The starting design is a 66-residue minibinder that rests mainly on its second and third helices. Helix 2 presents acidic side chains to arginines on the target, while helix 3 lays hydrophobic ones against a largely aromatic patch. The target is a 5'-nucleotidase from an unclassified Candidatus Izimaplasma.

Target sequence: MIFLLTNDDGYNSPKLQYTREVLEKYGTVYTIAPSKEQSAKSMSLTIGGFNFEKVDEFNYKIEGTPVDCVNFAFGGLNLRPDITISGTNAGYNIGIDTRYSGTVGACLQAQYFGSNTIALSADRRGNTILEKELEKTLQYVLENNLYSKEYTLNINFPRDTFGESKGIYLTDLDYFKFTYSPEVVGNKFKPNRSFIENKELKEGTDTWAYIEGYTSISRIKV

Starting binder: MDFDNAEDRKKLFKELFKLAEEDEDAFFDLLEYLDKNDKVSEKLKKFIRFVQLPYDLGIGSADFKF

Folding the sequences together gives this model.
Amino acid sequence: MIFLLTNDDGYNSPKLQYTREVLEKYGTVYTIAPSKEQSAKSMSLTIGGFNFEKVDEFNYKIEGTPVDCVNFAFGGLNLRPDITISGTNAGYNIGIDTRYSGTVGACLQAQYFGSNTIALSADRRGNTILEKELEKTLQYVLENNLYSKEYTLNINFPRDTFGESKGIYLTDLDYFKFTYSPEVVGNKFKPNRSFIENKELKEGTDTWAYIEGYTSISRIKV
Amino acid sequence: MDFDNAEDRKKLFKELFKLAEEDEDAFFDLLEYLDKNDKVSEKLKKFIRFVQLPYDLGIGSADFKF
């Protein structure tokens, strides 16, 4: 099996490097990642070209976005991976915020090239749950053929404070609405987004799974 | 503090968000401490988990109904 591995936290991210080590047990891994952190870039890309560094045959650093890494893999190296993995991200990508995620954005770009895609996200500050859950969650996905070229699997591991995951829950994206109360003070803009008042957690959503301590697997269809 | 009271939740969120702006590490350390504390109610733990989500998204305030 051939994997393309990228992220938006950058090539030197400890969670990226750990993800590579796990994936290498299951196939050949091409790791092609930004040289610097690229958080909250959505599907942004670089027009006019970008520099890259070949670290070795399987490892590249890109002076660009996660989408640039995918474009380089498919267009520059002519890679045709069986599965493109983006992550594991330090922080969560759930609900409506998946639209702003460079982690998810890389997967959506690889999907346009006809790849199966998985986005992985975990606790911002620690690796306790990630180290316990990543390999068995990937095995569960592979054994049950949950991946598809028709959607991205979006996987969020619970917070490290749970100590362990309560299990895998197949979830829907929680399309909650933000209130939007922007301010302009001089030449500074503040978006001031917040949740809708009286939001209820709906069981079986990715937000609910995050709060309760489940590993969530949702499907993102373009 | 009454977590069924929306004004109390809004006040707590504003104080936590102010802490996060002043000292991000202290903010996350406090939230981890509270989440692990046996004497903290499950309702408060769920609020703490929810507060981190708006912070990561750049939200200035939030309300959450348990």

Every structure and effect here is a model's prediction, untested by experiment. Edits are always to the binder, and the target's residues are identified as such. Each mutant is built from and compared with the incumbent, the best design so far.

Helix 3's Phe50 lies against target Phe195 and Ile211, and Asp56 forms a salt bridge with target Arg124. Should we worry that Phe50→Lys with Asp56→Ser might wreck binding?

Prediction: Yes, binding is expected to worsen, and no reliable pose emerges. Putting charge on a hydrophobic patch and removing a salt bridge could each be responsible.

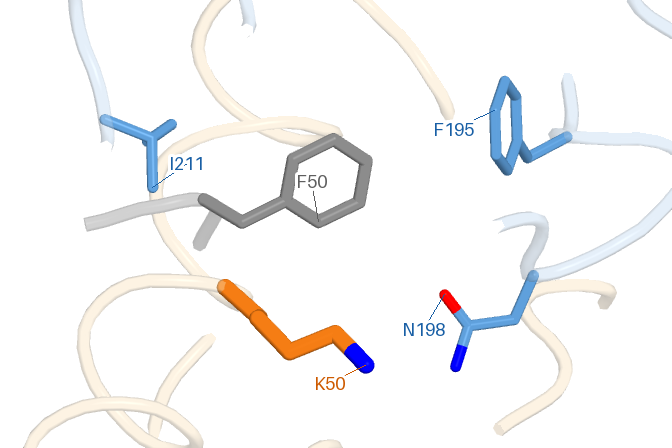
Phe50→Lys near target Phe195, Asn198 and Ile211, with the old side chain gray, the new one orange and target residues blue. Throughout, dashed lines are the polar contacts of just the one model drawn; the description keeps to bonds found in a majority of the models.

Helix 2's Glu24 pairs with target Arg124, while loop residue Phe64 has no stable partner. True or false: Glu24→Tyr with Phe64→Pro would boost affinity.

Prediction: False; computed affinity stays about level. Neither new residue holds a contact, but the binder shifts and Asp56 gains a salt bridge to target Arg159, perhaps offsetting the loss.

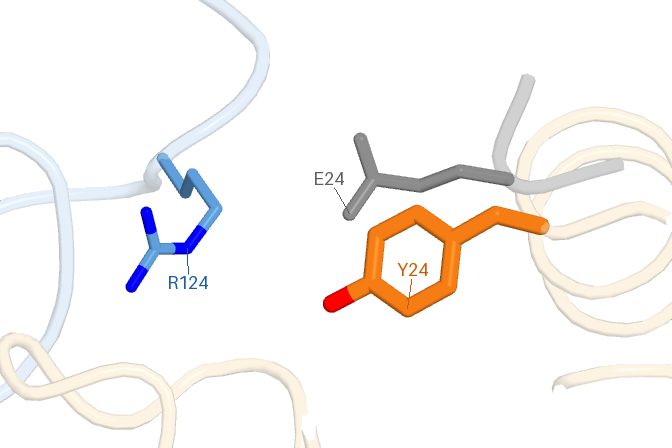
Glu24→Tyr beside target Arg124.

Helix 2's Phe28 rests on target Arg124 and Arg125, and helix 3's Pro54 on target Phe195. True or false: Phe28→Tyr with Pro54→Met makes a weaker binder.

Prediction: False, it is modelled as stronger and becomes the incumbent. Tyr28 keeps its packing and adds a hydrogen bond to target Arg124. Met54, joined by Ala62, contacts target Phe195. The added hydroxyl or the flexible, hydrophobic methionine could explain the gain.

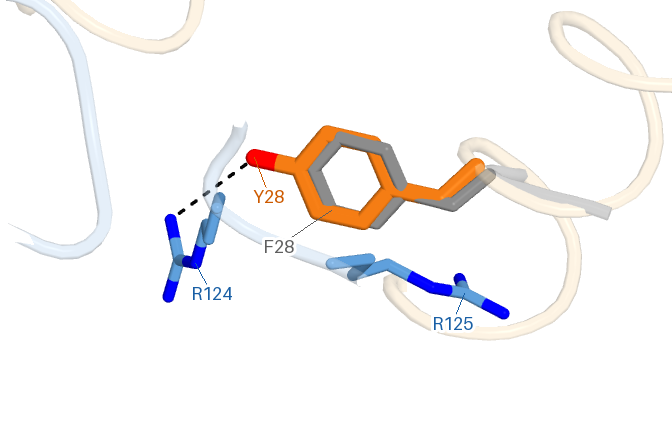
Phe28→Tyr with target Arg124 and Arg125.

In the loops, Asp4 has no steady contact, while Lys65 touches target Asn198 and bonds backbone to backbone with target Lys199. Might Asp4→Asn with Lys65→Arg damage binding?

Prediction: No, it seems to leave modelled binding alone. Asn4 stays free, and Arg65 adds a salt bridge to target Glu200, which may be too exposed to contribute much.

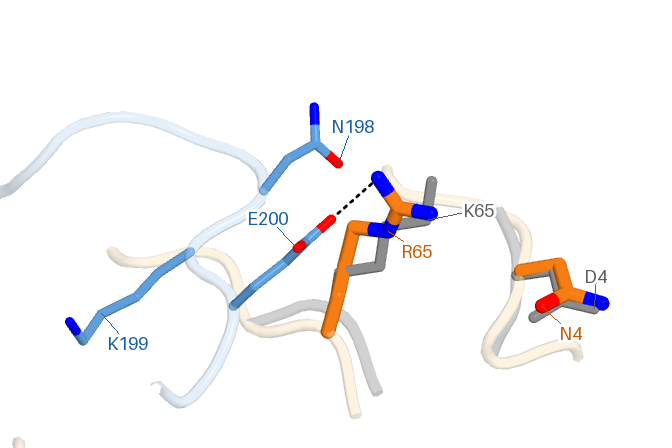
Lys65→Arg, made alongside Asp4→Asn, with target Asn198, Lys199 and Glu200.

Helix 2's Leu31 grazes target Arg159, to which helix 3's Gln52 hydrogen-bonds. True or false: Leu31→Lys with Gln52→Lys would raise affinity.

Prediction: False; expected affinity falls steeply, with no dependable pose. Both lysines would bring positive charge near an arginine, so repulsion is a likely cause.

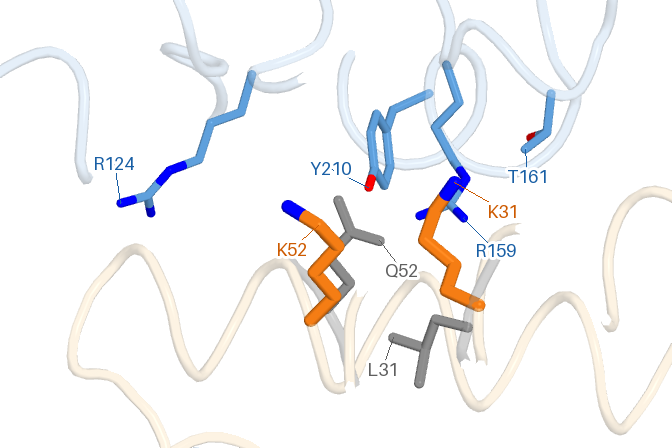
Gln52→Lys and Leu31→Lys laid onto the earlier pose, near target Arg124, Arg159, Thr161 and Tyr210.

In the binder's tail, Asp63 touches target Glu197 and hydrogen-bonds to the backbone of target Asn198, while Phe64 meets target Leu201. True or false: Asp63→Glu with Phe64→Ile weakens binding.

Prediction: False; computed binding barely shifts. Glu63 makes a backbone bond with target Lys199, and Ile64 contacts target Lys199 and Leu201. Both edits preserve chemical character, which may be enough here.

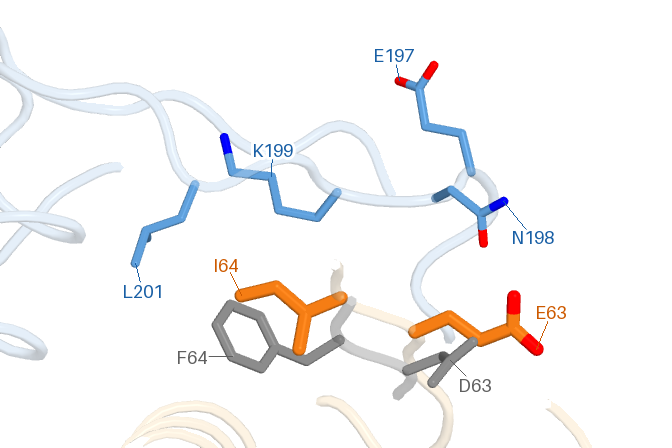
Asp63→Glu and Phe64→Ile with target Glu197, Asn198, Lys199 and Leu201.

Helix 2's Asp29 forms a salt bridge with target Arg125, and Ser61, in the tail's short strand, pairs with the backbone of target Phe195. Is there reason to fear Asp29→Arg with Ser61→Ile?

Prediction: Yes, binding is predicted to worsen greatly. Arg29 finds no partner, though Asp25 picks up target Arg125, and Ile61 merely brushes target Ser194. Charge reversal and lost strand pairing are both plausible causes.

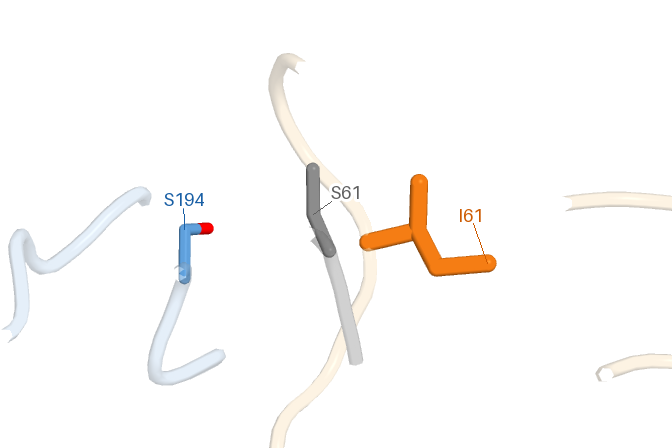
Ser61→Ile beside target Ser194.

Asp29 still holds target Arg125, and helix 3's Leu53 nestles against target Ile94 and Tyr210. True or false: Asp29→Ser with Leu53→Gln would improve affinity.

Prediction: False; modelled affinity drops sharply, and the binder has no convincing placement. Serine lacks the charge for a salt bridge, and glutamine's polar amide probably suits the hydrophobic patch poorly.

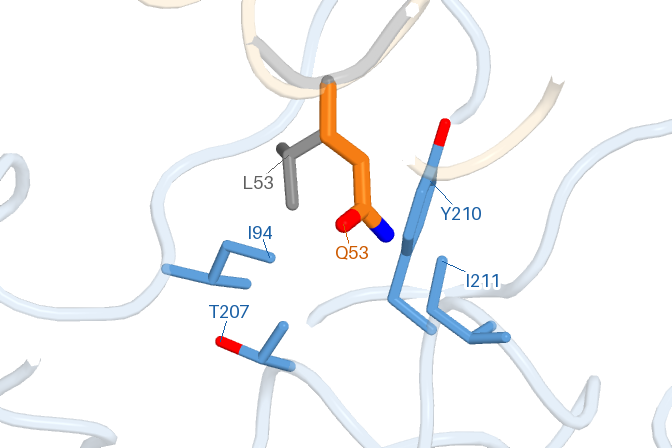
Leu53→Gln laid onto the earlier pose, among target Ile94, Thr207, Tyr210 and Ile211.

Helix 2's Glu32 pairs with target Arg125 and touches target Thr161, while Lys65 lies along target Asn198 and Lys199. True or false: Glu32→Asp with Lys65→Arg loosens binding.

Prediction: False, binding is predicted to strengthen, and this mutant takes over as incumbent. The shorter Asp32 pairs with target Arg159 and still touches target Thr161, while Asp25 engages target Arg125. Arg65 has no lasting contact, so the rearranged salt bridges seem the likelier explanation, although neither edit is tested alone.

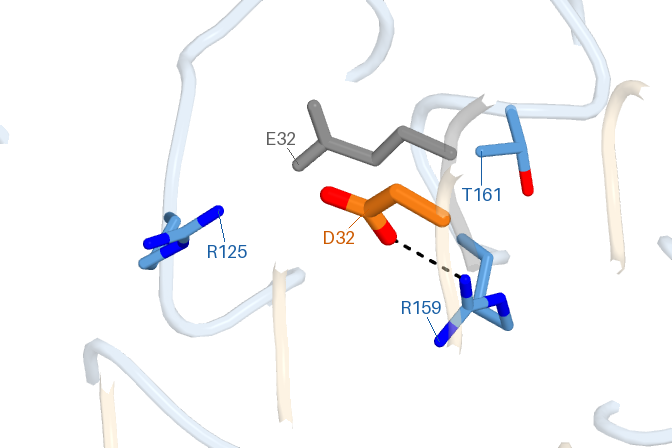
Glu32→Asp with target Arg125, Arg159 and Thr161.

Loop residue Asn5 has no regular partner, and helix 1's Arg9 forms a salt bridge with target Glu197. Should Asn5→Asp with Arg9→Gln concern us?

Prediction: Yes, computed binding worsens. Neither replacement holds the target, and Asp25 lets go of target Arg125. Losing the positive charge opposite target Glu197 probably contributes.

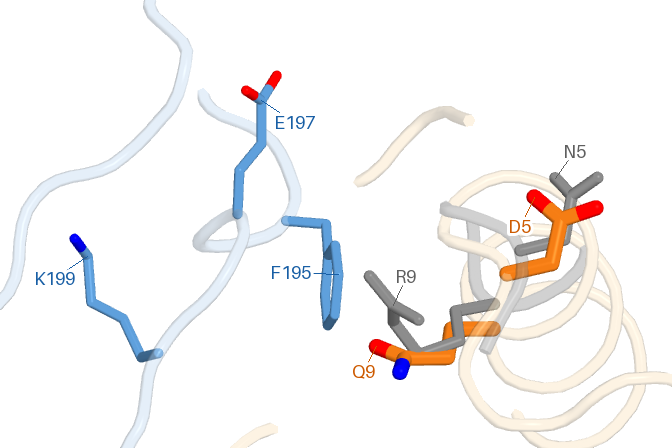
Arg9→Gln, made alongside Asn5→Asp, near target Phe195, Glu197 and Lys199.

Neither helix 1's Lys10 nor the strand's Asp63 has a steady contact in the incumbent. True or false: Lys10→Gln with Asp63→Glu would increase affinity.

Prediction: False; expected affinity hardly moves. Gln10 stays free and Glu63 only skims target Ile196 and Glu197, so little seems to be gained or lost.

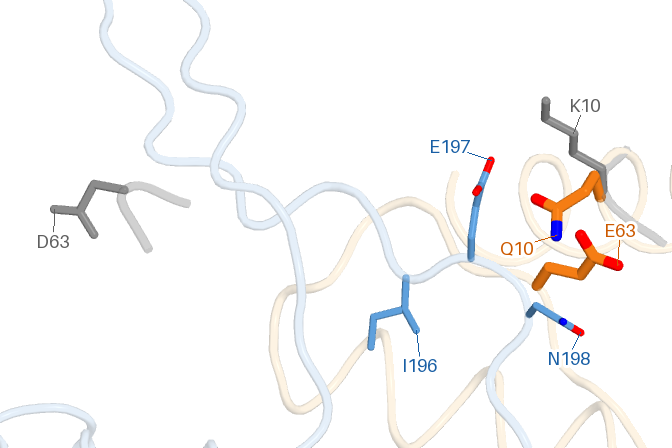
Asp63→Glu, made alongside Lys10→Gln, near target Ile196, Glu197 and Asn198, with the old binder laid onto the new pose.

Ser61 lightly touches target Arg193, and the terminal Phe66 leans on target Tyr100. True or false: Ser61→Gly with Phe66→Tyr makes a weaker binder.

Prediction: True, it is modelled as weaker. Both positions lose contact, and Asp25 releases target Arg125. Glycine may make the strand too flexible, though the tyrosine could also be at fault.

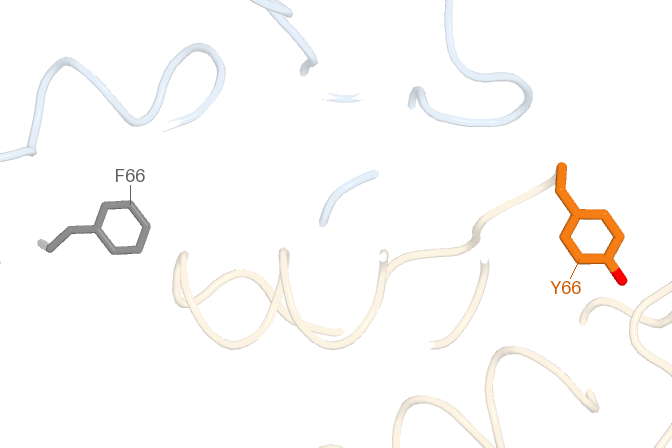
Phe66→Tyr, with the old binder laid onto the new pose and no target residue near enough to draw.

Lys10 remains unpartnered, while Gln52 hydrogen-bonds to target Asp123 and Arg159. Could Lys10→Tyr with Gln52→Asn spoil binding?

Prediction: No, it should enhance modelled binding, and the mutant becomes the incumbent. Tyr10 makes no stable contact, and Asn52 keeps only the bond to target Arg159. The binder shifts, bringing Leu57 against target Asn93, but these contacts do not clearly explain the gain.

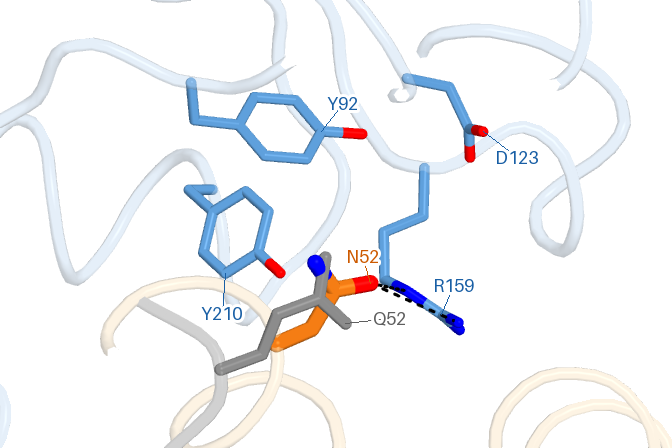
Gln52→Asn with target Tyr92, Asp123, Arg159 and Tyr210.

Helix 2's Lys36 rests on target Thr161, and Arg65 is unengaged. True or false: Lys36→Leu with Arg65→Phe would lift affinity.

Prediction: False; computed affinity is essentially unchanged. Leu36 keeps the same contact, suggesting that it needs no charge, and Phe65 just grazes target Phe195.

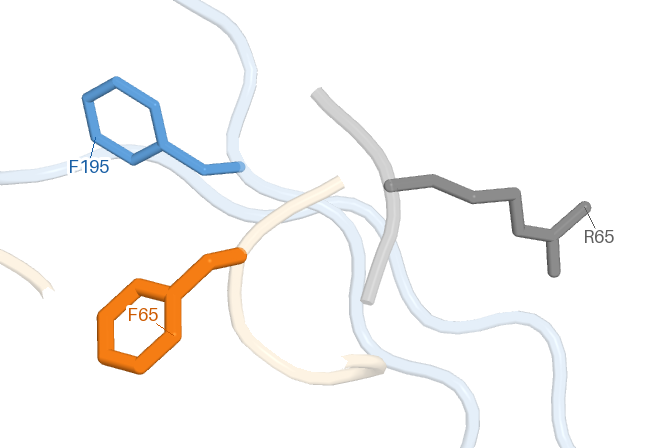
Arg65→Phe near target Phe195, with the old binder laid onto the new pose.

Tyr28 now lies on target Arg124 and Arg125 without a hydrogen bond, and the strand's Ala62 has no firm contact. True or false: Tyr28→Phe with Ala62→Val weakens the binder's hold.

Prediction: False, the predicted hold strengthens, giving a new incumbent. Phe28 keeps the same packing, and Val62 reaches target Phe195. As the pose shifts, Ser61 hydrogen-bonds to target Ser194 and pairs with the backbone of target Phe195. Valine favors strands and may help seat this one.

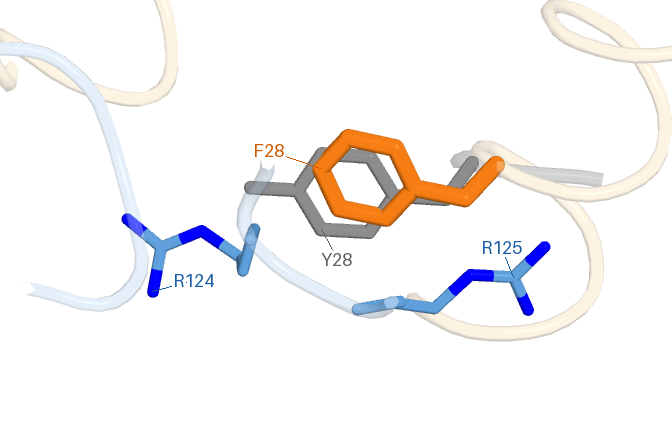
Tyr28→Phe against target Arg124 and Arg125.

Helix 3's Lys46 touches target Ile211 and pairs with target Glu212, while Val62 sits on target Phe195. Should we be uneasy about Lys46→Asn with Val62→Ala?

Prediction: Yes, expected binding is far worse. Asn46 keeps the packing but loses the salt bridge, and Ala62 only brushes target Asn192. The binder moves, and both Asp25 and Asp29 lose target Arg125. Either edit may have removed an anchor.

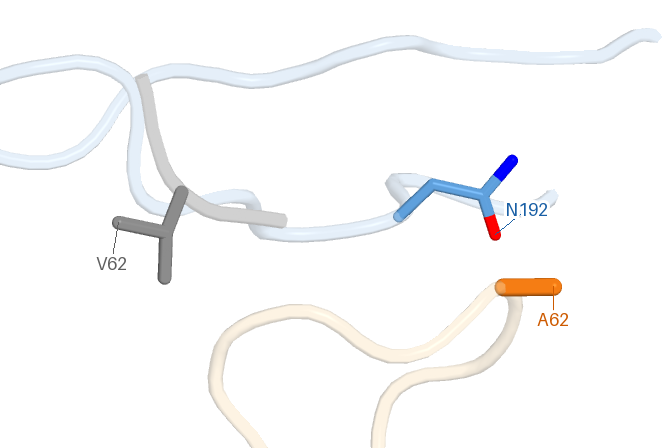
Val62→Ala near target Asn192, with the old binder laid onto the new pose.

Asp29 pairs with target Arg125, and helix 3's Ile48 just reaches target Arg159. True or false: Asp29→Trp with Ile48→Val would boost affinity.

Prediction: False; modelled affinity goes down. Neither new side chain holds the target, and Asp25 loses a backbone hydrogen bond with target Arg125. Every mutant replacing Asp29 fares worse, suggesting that its charge matters, though each carries a second edit.

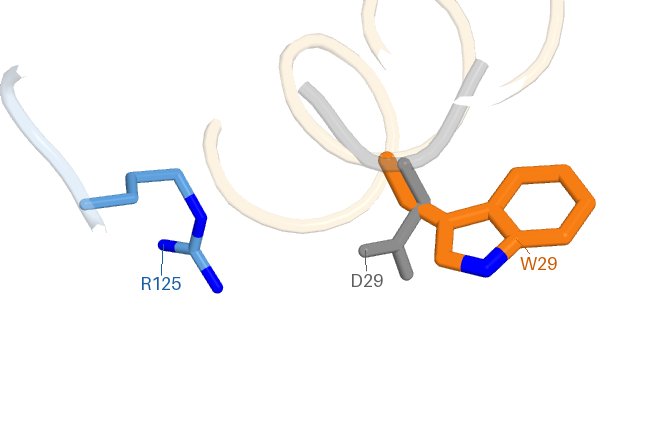
Asp29→Trp beside target Arg125.

Arg9 pairs with target Glu197, near the like charge of target Lys199. Helix 3's Arg49 lies against target Arg159, Phe162, Tyr210 and Ile211, making hydrogen bonds that involve backbone atoms with the latter two. True or false: Arg9→Phe with Arg49→Trp makes a weaker binder.

Prediction: True, it is computed to be much weaker, with no trustworthy pose. Phenylalanine cannot form the salt bridge, and a rigid tryptophan probably cannot reproduce arginine's reach and hydrogen bonding.

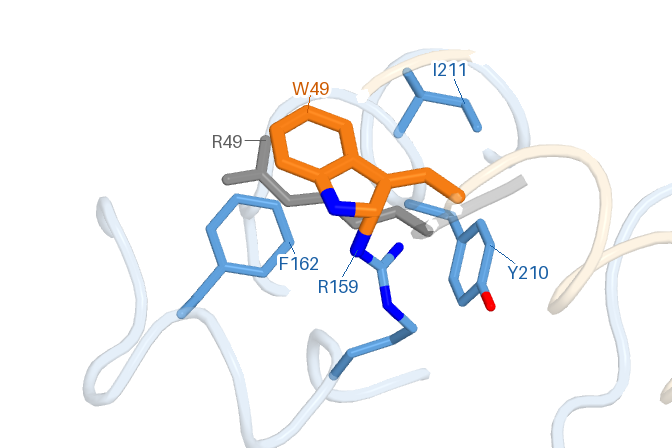
Arg49→Trp with target Arg159, Phe162, Tyr210 and Ile211.

The best design overall carries Lys10→Tyr, Glu32→Asp, Gln52→Asn, Pro54→Met, Ala62→Val and Lys65→Arg, with Phe28 restored. It is predicted to bind far better than the start, through a confidently modelled interface.

Final binder: MDFDNAEDRYKLFKELFKLAEEDEDAFFDLLDYLDKNDKVSEKLKKFIRFVNLMYDLGIGSVDFRF

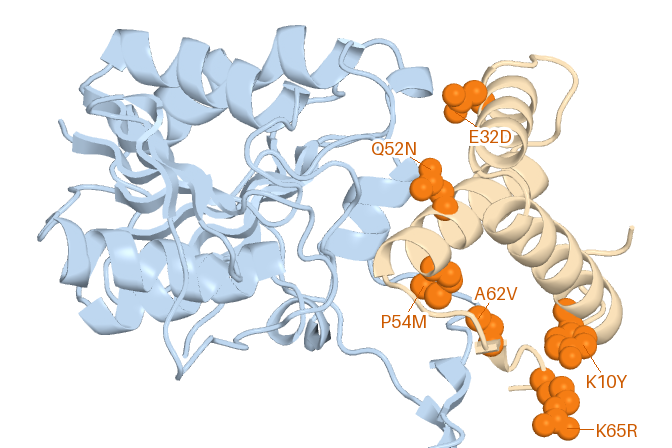
The final complex, with the target pale blue, the binder pale orange and side chains that differ from the start as orange spheres.

Because edits come in pairs, the lessons for single positions are inferences. The predictions favor an acidic face on helix 2, with aspartates at 25, 29, 32 and 35 meeting target Arg125 and Arg159, and an aromatic ring at 28 lying on target Arg124 and Arg125. On helix 3, they favor a neutral amide at 52 for target Arg159 and Asp56 for target Arg124. Hydrophobic Leu53 covers target Ile94 and Tyr210, while Phe50, Met54 and the strand's Val62 gather around target Phe195, with Ser61 pairing along its backbone.

Positive charge is favored at particular sites: Arg9 opposite target Glu197, Lys46 opposite target Glu212, and Arg49 reaching target Tyr210 and Ile211. Positions 24, 36 and 63 to 65 appear more forgiving. The predictions argue against adding positive charge at 29, 31 or 52 beside the target's arginines, placing polar side chains at 50 or 53, and disturbing the short strand at 61 and 62.